Designing an antibody against a halobacterial HPr protein

The target is an HPr-family phosphocarrier protein from Halobacteria.

Its sequence is: MERTVTVVPEAGLHARPASKLVQTANRFDADVSIGRANDGDDGLVRADSMLSVSGLNVGHGESVRVVAEGAEAADALDAVCDLLTSEVEEGKESESDDTESADDGGDPT

The starting antibody Fv, numbered sequentially along its heavy and light chains, is: VH: EVQLQQSGAELVRPGASVKLSCTASGFSITKLNIHWVKQRPEQGLEWIGRILVSNGRTEYDPSFQGKATITADTSSNTAYLELSSLTSEDTAVYYCTRKGSVGGTLKIYWGQGTSVTVSS VL: DIQMTQSPASLSASVGETVTITCRASGNIFNLLAWYQQKQGKSPQLLVYNADELADGVPSRFSGSGSGTQYSLKINSLQPEDFGSYYCQHRVNNYRMTFGGGTKLEVK

Here is the predicted structure of the unmutated complex.
Amino acid sequence: MERTVTVVPEAGLHARPASKLVQTANRFDADVSIGRANDGDDGLVRADSMLSVSGLNVGHGESVRVVAEGAEAADALDAVCDLLTSEVEEGKESESDDTESADDGGDPT
Amino acid sequence: EVQLQQSGAELVRPGASVKLSCTASGFSITKLNIHWVKQRPEQGLEWIGRILVSNGRTEYDPSFQGKATITADTSSNTAYLELSSLTSEDTAVYYCTRKGSVGGTLKIYWGQGTSVTVSS
Amino acid sequence: DIQMTQSPASLSASVGETVTITCRASGNIFNLLAWYQQKQGKSPQLLVYNADELADGVPSRFSGSGSGTQYSLKINSLQPEDFGSYYCQHRVNNYRMTFGGGTKLEVK
């Protein structure tokens, strides 16, 4: 079972986002792997090492392929992909504070 | 309630082999990761290895390579641990264990353990 | 490979005391650490996972903390049912587990 997503956090998949990804995957009965979207199966690393995930050198706006197997594969994919497509907690708060729409007449909806 | 039922105690001779079983009750093992853990008397816990039942993929601790073989049979809903060339160092309680997410929280399920005694 | 060093190996304490058990990893494990309790003759039971997340049904007198290579389990106001053995575990998803050597908590 797999999904391809575009990485949203400004930090990409280095130290903190990679650590959160591995911790998230650890909650599920699923074998989770991740790789750059264009690297094929040989580019997949197990989501069991922060170093392996961080070593992919995935930046903001780049696409990754997430593969999960096991009883909770669907739930693991949802959680990991939600993490990858969400703003990092600190970046999200910063962005919210910086983009208070009281001063922009435009409604981006 | 015990969801993983393990086979009964074994008394075996050095050099023999033994095959321990871990049968799931109330759920299917077909997609699960099943792990095996050893606990010798007055010793800590040692991870032996695991099987992902859906594809048969196994991982072993290096110290159990050649000693342990983990298999599963989905028709009997049972995982197995086979131990070969038994010595006194294999005298231990052996547990099967699995994890699952229930209501968003991690749960770890353990069998009751199987005592193996290697004696001449 | 990551090695886990748990201390102390044994600990004597009285009901009502607060105790702390520590676990050191040979390298950064990024909070991928669990704590288990095992009573005599019973299977291990999960107390804490991801370093500080309390498992369902575990009393709030148990707490986990730490980061990097150093982690702790704290038991506030010991109860009679808390005596037994405790193990830390580094768990890397479903691929590998490594246990600490254990701590036997005995009544003084």
């Amino acid at each position: 079972m797999e999904r391809t997503v575009t990485v949203v956090p400004e930090a990409g998949l280095h130290a903190r986002p990679a650590s959160k990804l591995v911790q998230t995957a650890n909650r599920f009965d699923a074998d989770v792997s991740i790789g750059r979207a264009n690297d094929g199966d040989d580019g997949l690393v197990r989501a069991d090492s922060m170093l392996s995930v961080s070593g992919l050198n995935v930046g903001h706006g780049e696409s990754v392929r997430v593969v999960a197997e096991g009883a909770e594969a669907a739930d693991a994919l949802d959680a990991v992909c939600d993490l990858l497509t969400s703003e990092v907690e600190e970046g999200k708060e910063s962005e919210s504070d910086d983009t208070e729409s009281a001063d922009d007449g435009g409604d981006p909806t | 309630e015990v969801q993983l039922q393990q086979s009964g105690a074994e008394l075996v001779r050095p050099g023999a082999s033994v095959k321990l079983s871990c049968t799931a009750s109330g759920f299917s093992i077909t997609k699960l990761n099943i792990h095996w853990v050893k606990q010798r008397p007055e010793q800590g816990l040692e991870w032996i290895g695991r099987i992902l039942v859906s594809n048969g993929r196994t991982e072993y601790d290096p110290s159990f390579q050649g000693k342990a073989t983990i298999t599963a049979d989905t028709s009997s809903n049972t995982a197995y641990l086979e131990l070969s060339s038994l010595t006194s160092e294999d005298t231990a309680v052996y547990y099967c264990t699995r994890k699952g997410s229930v209501g968003g929280t991690l749960k770890i399920y353990w069998g009751q353990g199987t005592s193996v005694t290697v004696s001449s | 490979d990551i090695q886990m060093t748990q201390s102390p190996a044994s600990l004597s304490a009285s009901v009502g005391e607060t105790v702390t058990i520590t676990c050191r990893a040979s390298g950064n494990i990024f909070n991928l650490l669990a704590w288990y309790q095992q009573k005599q003759g019973k299977s291990p039971q999960l107390l804490v996972y991801n370093a500080d997340e309390l498992a369902d049904g575990v009393p709030s007198r148990f707490s986990g903390s730490g980061s990097g290579t150093q982690y702790s389990l704290k038991i506030n106001s010991l109860q009679p049912e808390d005596f037994g053995s405790y193990y830390c575990q580094h768990r890397v998803n479903n691929y590998r587990m490594t246990f600490g050597g254990g701590t036997k908590l005995e009544v003084k």

Every structure and outcome here is a computed prediction, with no measured affinity behind it.

We begin with heavy L32K and L106P, a variant predicted to bind worse than the start. Heavy Lys32 rests on target Ala71, which the leucine only grazed, and heavy Pro106 stays at the fringe of target Arg27. Salt bridges appear elsewhere, but heavy Lys99 no longer lies against target Asp29. These contacts don't clearly explain the decline.

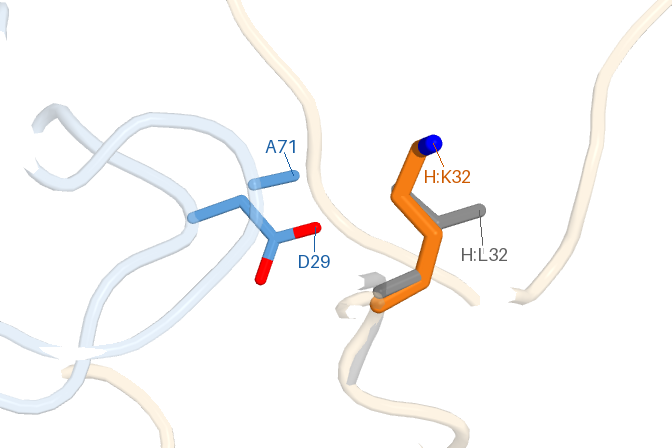
Heavy L32K near target Asp29 and Ala71, with the old side chain gray, the new one orange and target residues blue. These views use one predicted model apiece and draw its polar contacts as dashes; only those that persist from model to model count as bonds in the text.

Light Y95I is also expected to hurt. The tyrosine spreads across target Asp31, Arg46 and Asp48, while isoleucine reaches only Arg46, and heavy Glu59 loses its salt bridge to that arginine. In this setting, a broad ring seems to cover the patch better than a branched chain.

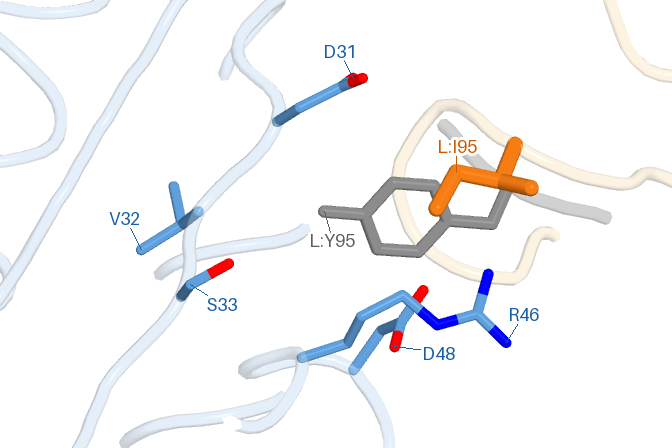
Light Y95I with target Asp31, Arg46 and Asp48.

With light F30L and N94D, the modelled interaction gets much weaker, and no reliable complex emerges. Light Phe30 had leaned on target Met50, and light Asn94 had hydrogen-bonded to the backbone of target Phe28 and Ala30. Losing the ring could matter, as could adding negative charge near an acidic surface.

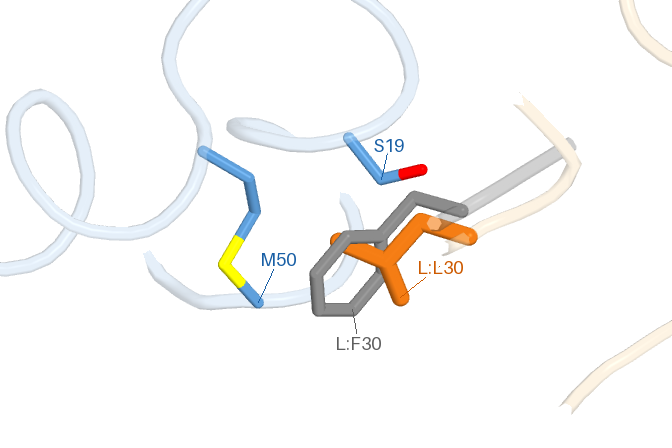
Light F30L beside target Ser19 and Met50.

Heavy K31L and R50Y, together with light F30E, are predicted to bind far worse, again with no trustworthy placement. The variant gives up heavy Arg50's salt bridge to target Asp31, puts a charge where light Phe30 met the greasy target Met50, and alters the residue against target Ala71. We can't apportion the blame.

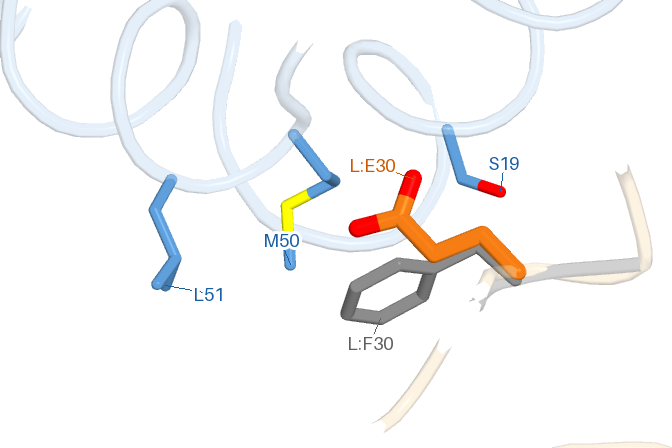
Light F30E overlaid on the earlier design's pose, with target Ser19, Met50 and Leu51.

Next come heavy L52H and light N93Y and Y95S, which are expected to hurt badly. Heavy His52 gains a hydrogen bond to target Asp31, but heavy Arg50 and Arg57 lose their salt bridges to it, probably a poor exchange. Light Tyr93 trades a backbone hydrogen bond with target Asn26 for packing on Asp48, and light Ser95 hardly reaches the patch that tyrosine covered.

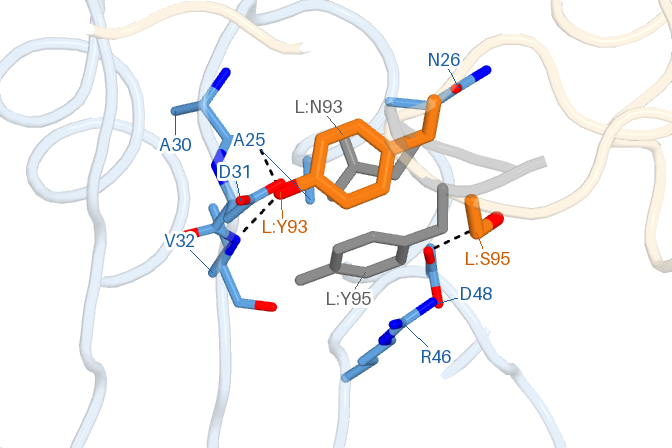
Light N93Y and Y95S among target Asn26, Asp31, Arg46 and Asp48.

Light N31V with Y49R makes the modelled interaction much weaker. Light Val31 remains peripheral, near target Ser19 and Gln23. Light Tyr49 had rested on target Arg27, which the new arginine only brushes, perhaps because like charges repel. The antibody shifts, and light Asn93 lets go of target Asn26.

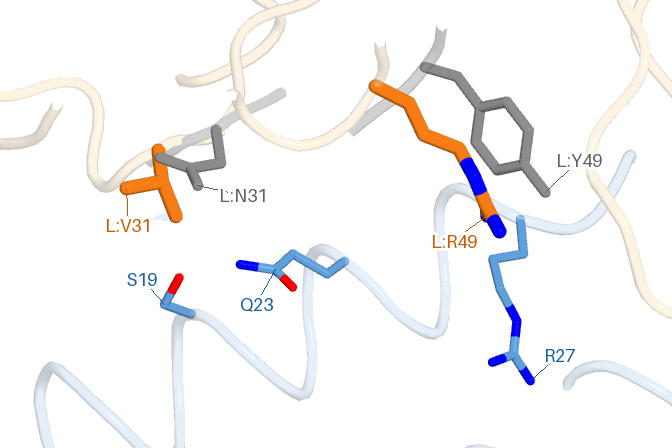
Light N31V and Y49R with target Ser19, Gln23 and Arg27.

Heavy K31S with light Y95W leaves predicted binding about the same. Although the pose moves, heavy Ser31 keeps the backbone hydrogen bond to target Ala71, which needs no particular side chain. Light Trp95 covers target Asp31, Arg46 and Asp48 as tyrosine did. The start remains the running best.

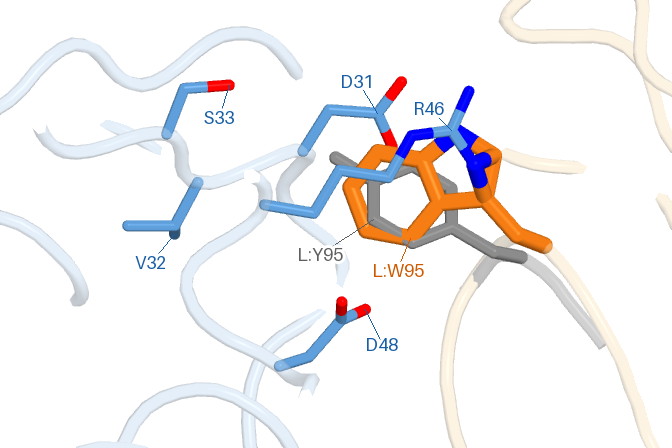
Light Y95W with target Asp31, Arg46 and Asp48.

Heavy G104P and L106H, combined with light Y95P, are predicted to bind much worse. Both heavy positions lose their faint contact with target Arg27, and light Pro95 only skims target Arg46. As the antibody shifts, backbone hydrogen bonds break between heavy Asn33 and target Asp29, and between heavy Ser101 and target Glu72. Replacing a flexible glycine with proline may distort heavy CDR3, though that mutation isn't isolated.

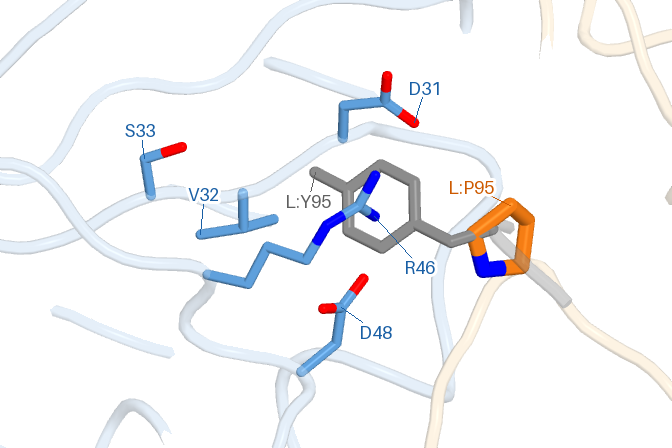
Light Y95P near target Asp31, Arg46 and Asp48.

Light N94G, on its own, is predicted to bind better. The asparagine's hydrogen bonds to target Phe28 and Ala30 give way to a backbone-to-backbone bond with target Asp48. Nearby, light Val92 now packs against target Met50 and bonds to its backbone, while light Asn93 releases target Asn26. Glycine plausibly lets the loop settle along this stretch of main chain. This becomes the running best.

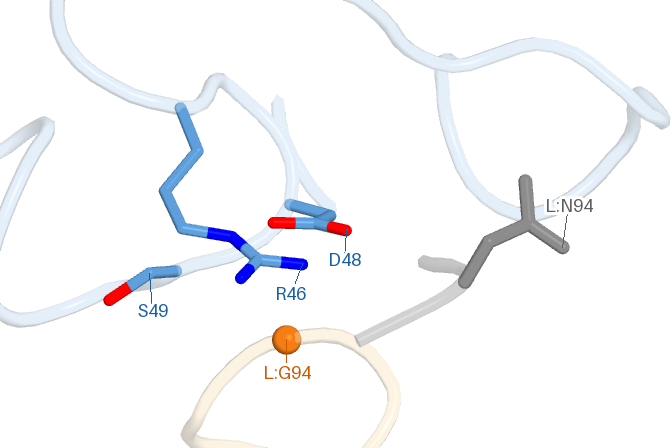
Light N94G, the old binder overlaid on the new pose, with target Arg46, Asp48 and Ser49.

On that background, heavy R50H and light Y49W are expected to hurt severely, and the complex can't be modelled with confidence. Light Tyr49 was only grazing target Arg27, whereas heavy Arg50 formed a salt bridge with target Asp31. A shorter, mostly neutral histidine is unlikely to replace that, though the bulky tryptophan may contribute too.

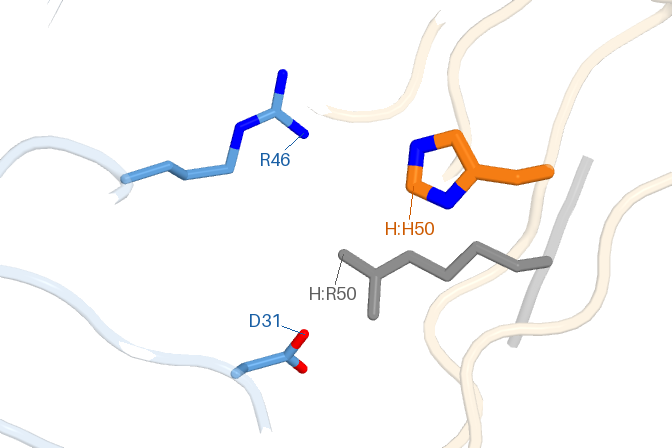
Heavy R50H beside target Asp31 and Arg46.

The modelled interaction also gets far weaker with heavy L32I and light L32K and V92K, which yield no dependable pose. Heavy Leu32 was marginal, but light Leu32 sat against target Val22 and Gln23, and light Val92 against target Met50. Charged lysines probably suit these largely nonpolar contacts poorly.

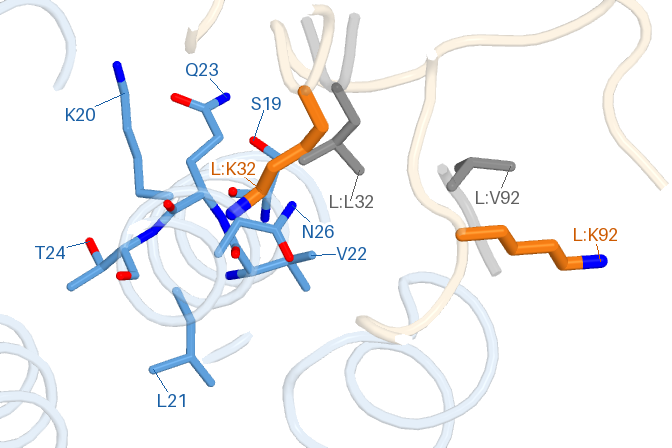
Light L32K and V92K overlaid on the earlier design's pose, with target Val22, Gln23 and Asn26.

Heavy N55R with G100A is expected to help. Heavy Asn55 hydrogen-bonded to target Glu69, and the arginine now lies along that glutamate and forms a salt bridge. Heavy Ala100, like the glycine, scarcely meets target Glu72. The charge pair is the likelier explanation, but the mutations arrive together, and both go into the running best.

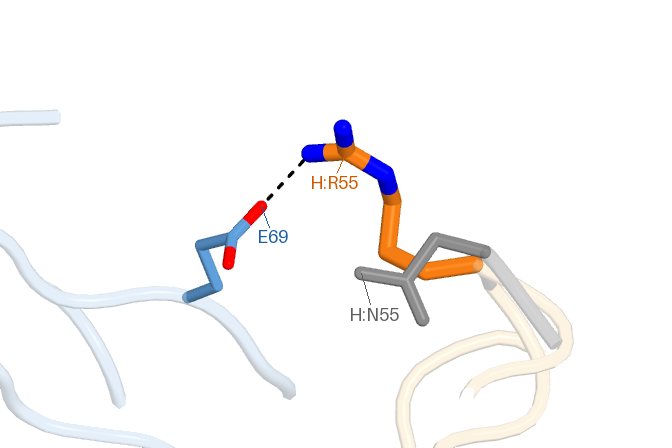
Heavy N55R with target Glu69.

Heavy K99I is predicted to bind far worse. The lysine hydrogen-bonds to the backbone of target Asn26 and Phe28 and lies against Phe28 and Asp29. Isoleucine merely brushes Asp29, and the antibody moves. A long side chain tipped with an amine seems well matched to the backbone carbonyls at the end of this target helix, and isoleucine has neither the reach nor the donor.

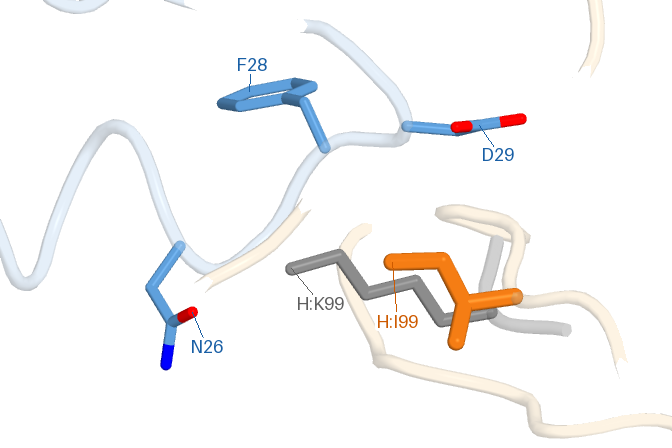
Heavy K99I with target Asn26, Phe28 and Asp29.

Heavy L32A makes no real difference to the modelled interaction. Either side chain only skirts target Asp29 and Ala71. Heavy Arg98 gains a salt bridge to target Asp29 while light Glu53 loses one to target Arg27, so the changes may cancel. The running best keeps its leucine.

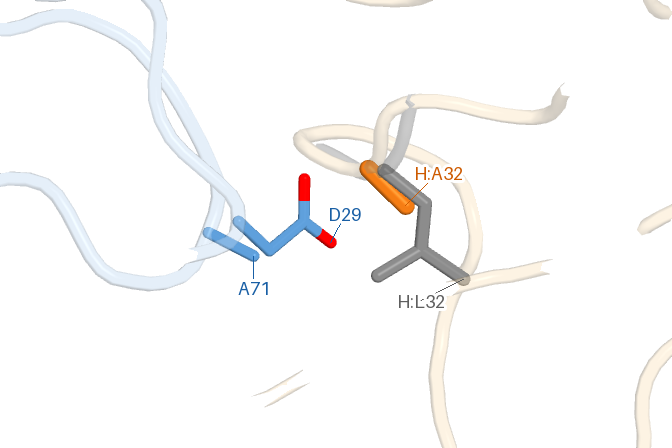
Heavy L32A near target Asp29 and Ala71.

With heavy K31R and L32F and light N31K, the modelled interaction gets weaker. Heavy Arg31 adds a hydrogen bond to the backbone of target Gly70, heavy Phe32 presses on target Asp29 and Ala71, and light Lys31 remains at the edge of target Gln23. The added contacts don't account for this result.

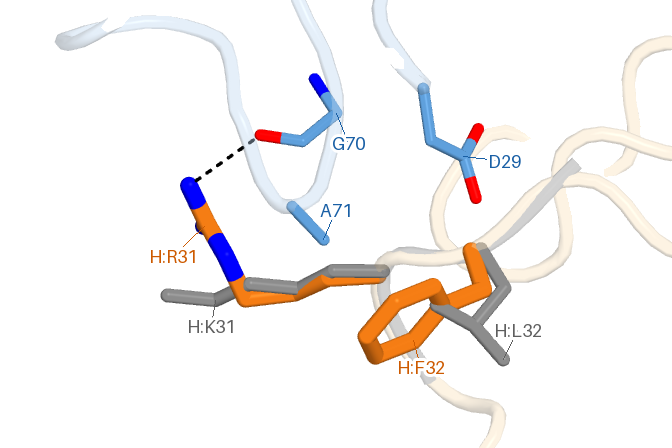
Heavy K31R and L32F with target Asp29, Gly70 and Ala71.

Heavy L32A with light R91K and Y95P is predicted to bind better. Light Arg91 hardly reached target Asn26, but the lysine packs against it, hydrogen-bonds to it and forms a salt bridge with target Asp48. Light Pro95 gives up the tyrosine's hydrogen bonds to target Ala30 and Asp31, and heavy Ala32 stays peripheral, with heavy Arg98 again pairing with target Asp29. Since L32A alone was neutral, the light mutations probably matter most, with the proline perhaps reshaping the loop for the lysine. All three enter the running best.

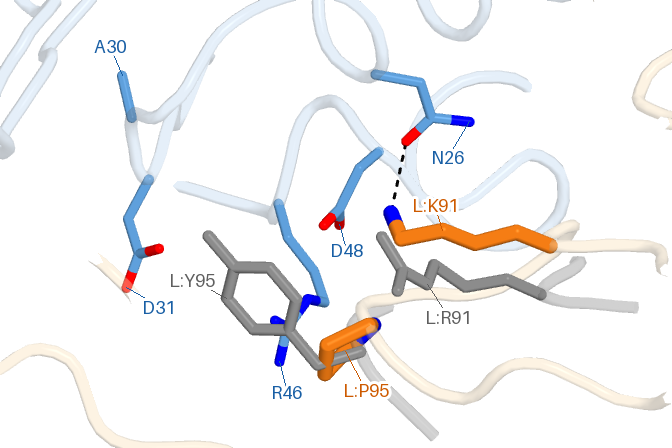
Light R91K and Y95P with target Asn26, Asp31, Arg46 and Asp48.

Heavy R50K leaves predicted binding essentially unchanged. Lysine keeps the salt bridge to target Asp31 and, like arginine, sits close to the positive target Arg46. Either cation appears to serve, and the arginine stays.

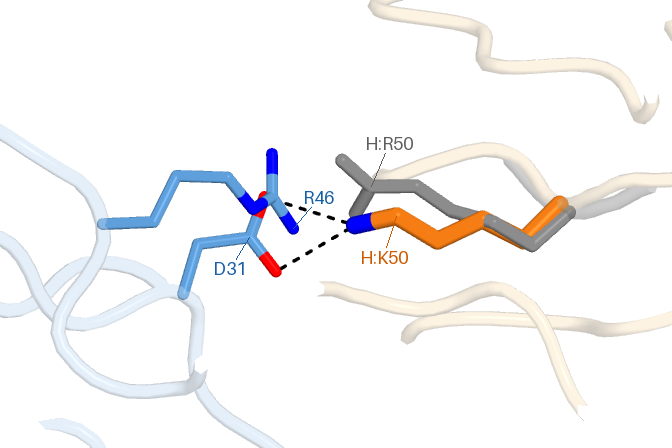
Heavy R50K beside target Asp31 and Arg46.

The best design overall carries heavy L32A, N55R and G100A and light R91K, N94G and Y95P. It has a confidently modelled interface and is predicted to bind far better than the start.

Its sequence is: VH: EVQLQQSGAELVRPGASVKLSCTASGFSITKANIHWVKQRPEQGLEWIGRILVSRGRTEYDPSFQGKATITADTSSNTAYLELSSLTSEDTAVYYCTRKASVGGTLKIYWGQGTSVTVSS VL: DIQMTQSPASLSASVGETVTITCRASGNIFNLLAWYQQKQGKSPQLLVYNADELADGVPSRFSGSGSGTQYSLKINSLQPEDFGSYYCQHKVNGPRMTFGGGTKLEVK

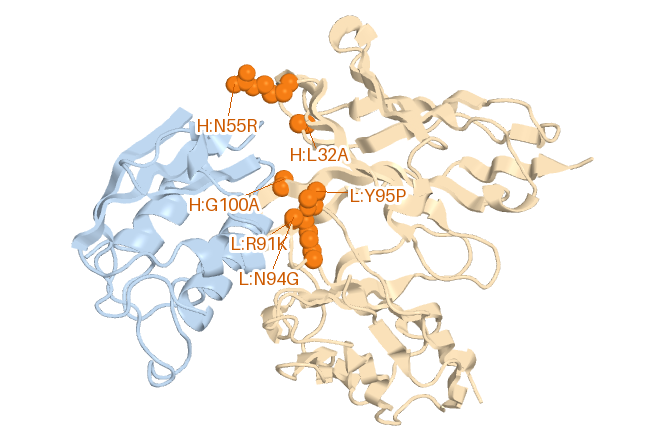
The whole final complex, with the target pale blue, the binder pale orange and side chains that differ from the start as orange spheres.

So what does this target want? The predictions favor positive side chains facing its acidic residues: arginine or lysine at heavy 50 for target Asp31, and arginines at heavy 55, 57 and 98 for target Glu69, Asp31 and Asp29. They favor lysine at heavy 99 for the backbone of target Asn26 and Phe28, and at light 91 for target Asn26 and Asp48. Heavy Asn33 adds hydrogen bonds to target Asp29 and Asp31, and heavy Glu59 answers target Arg46.

Around target Val22 and Met50, the predictions favor nonpolar residues at light 30, 32 and 92, with glycine at light 94 meeting the target's backbone. Light 95 depends on context: an aromatic ring suits the starting loop, while proline is accommodated alongside light Lys91 and Gly94. Above all, the models argue against losing heavy Lys99. On the less direct evidence of combined mutations, they also discourage removing the charge at heavy 50, putting charges on the nonpolar patch, and introducing prolines into heavy CDR3.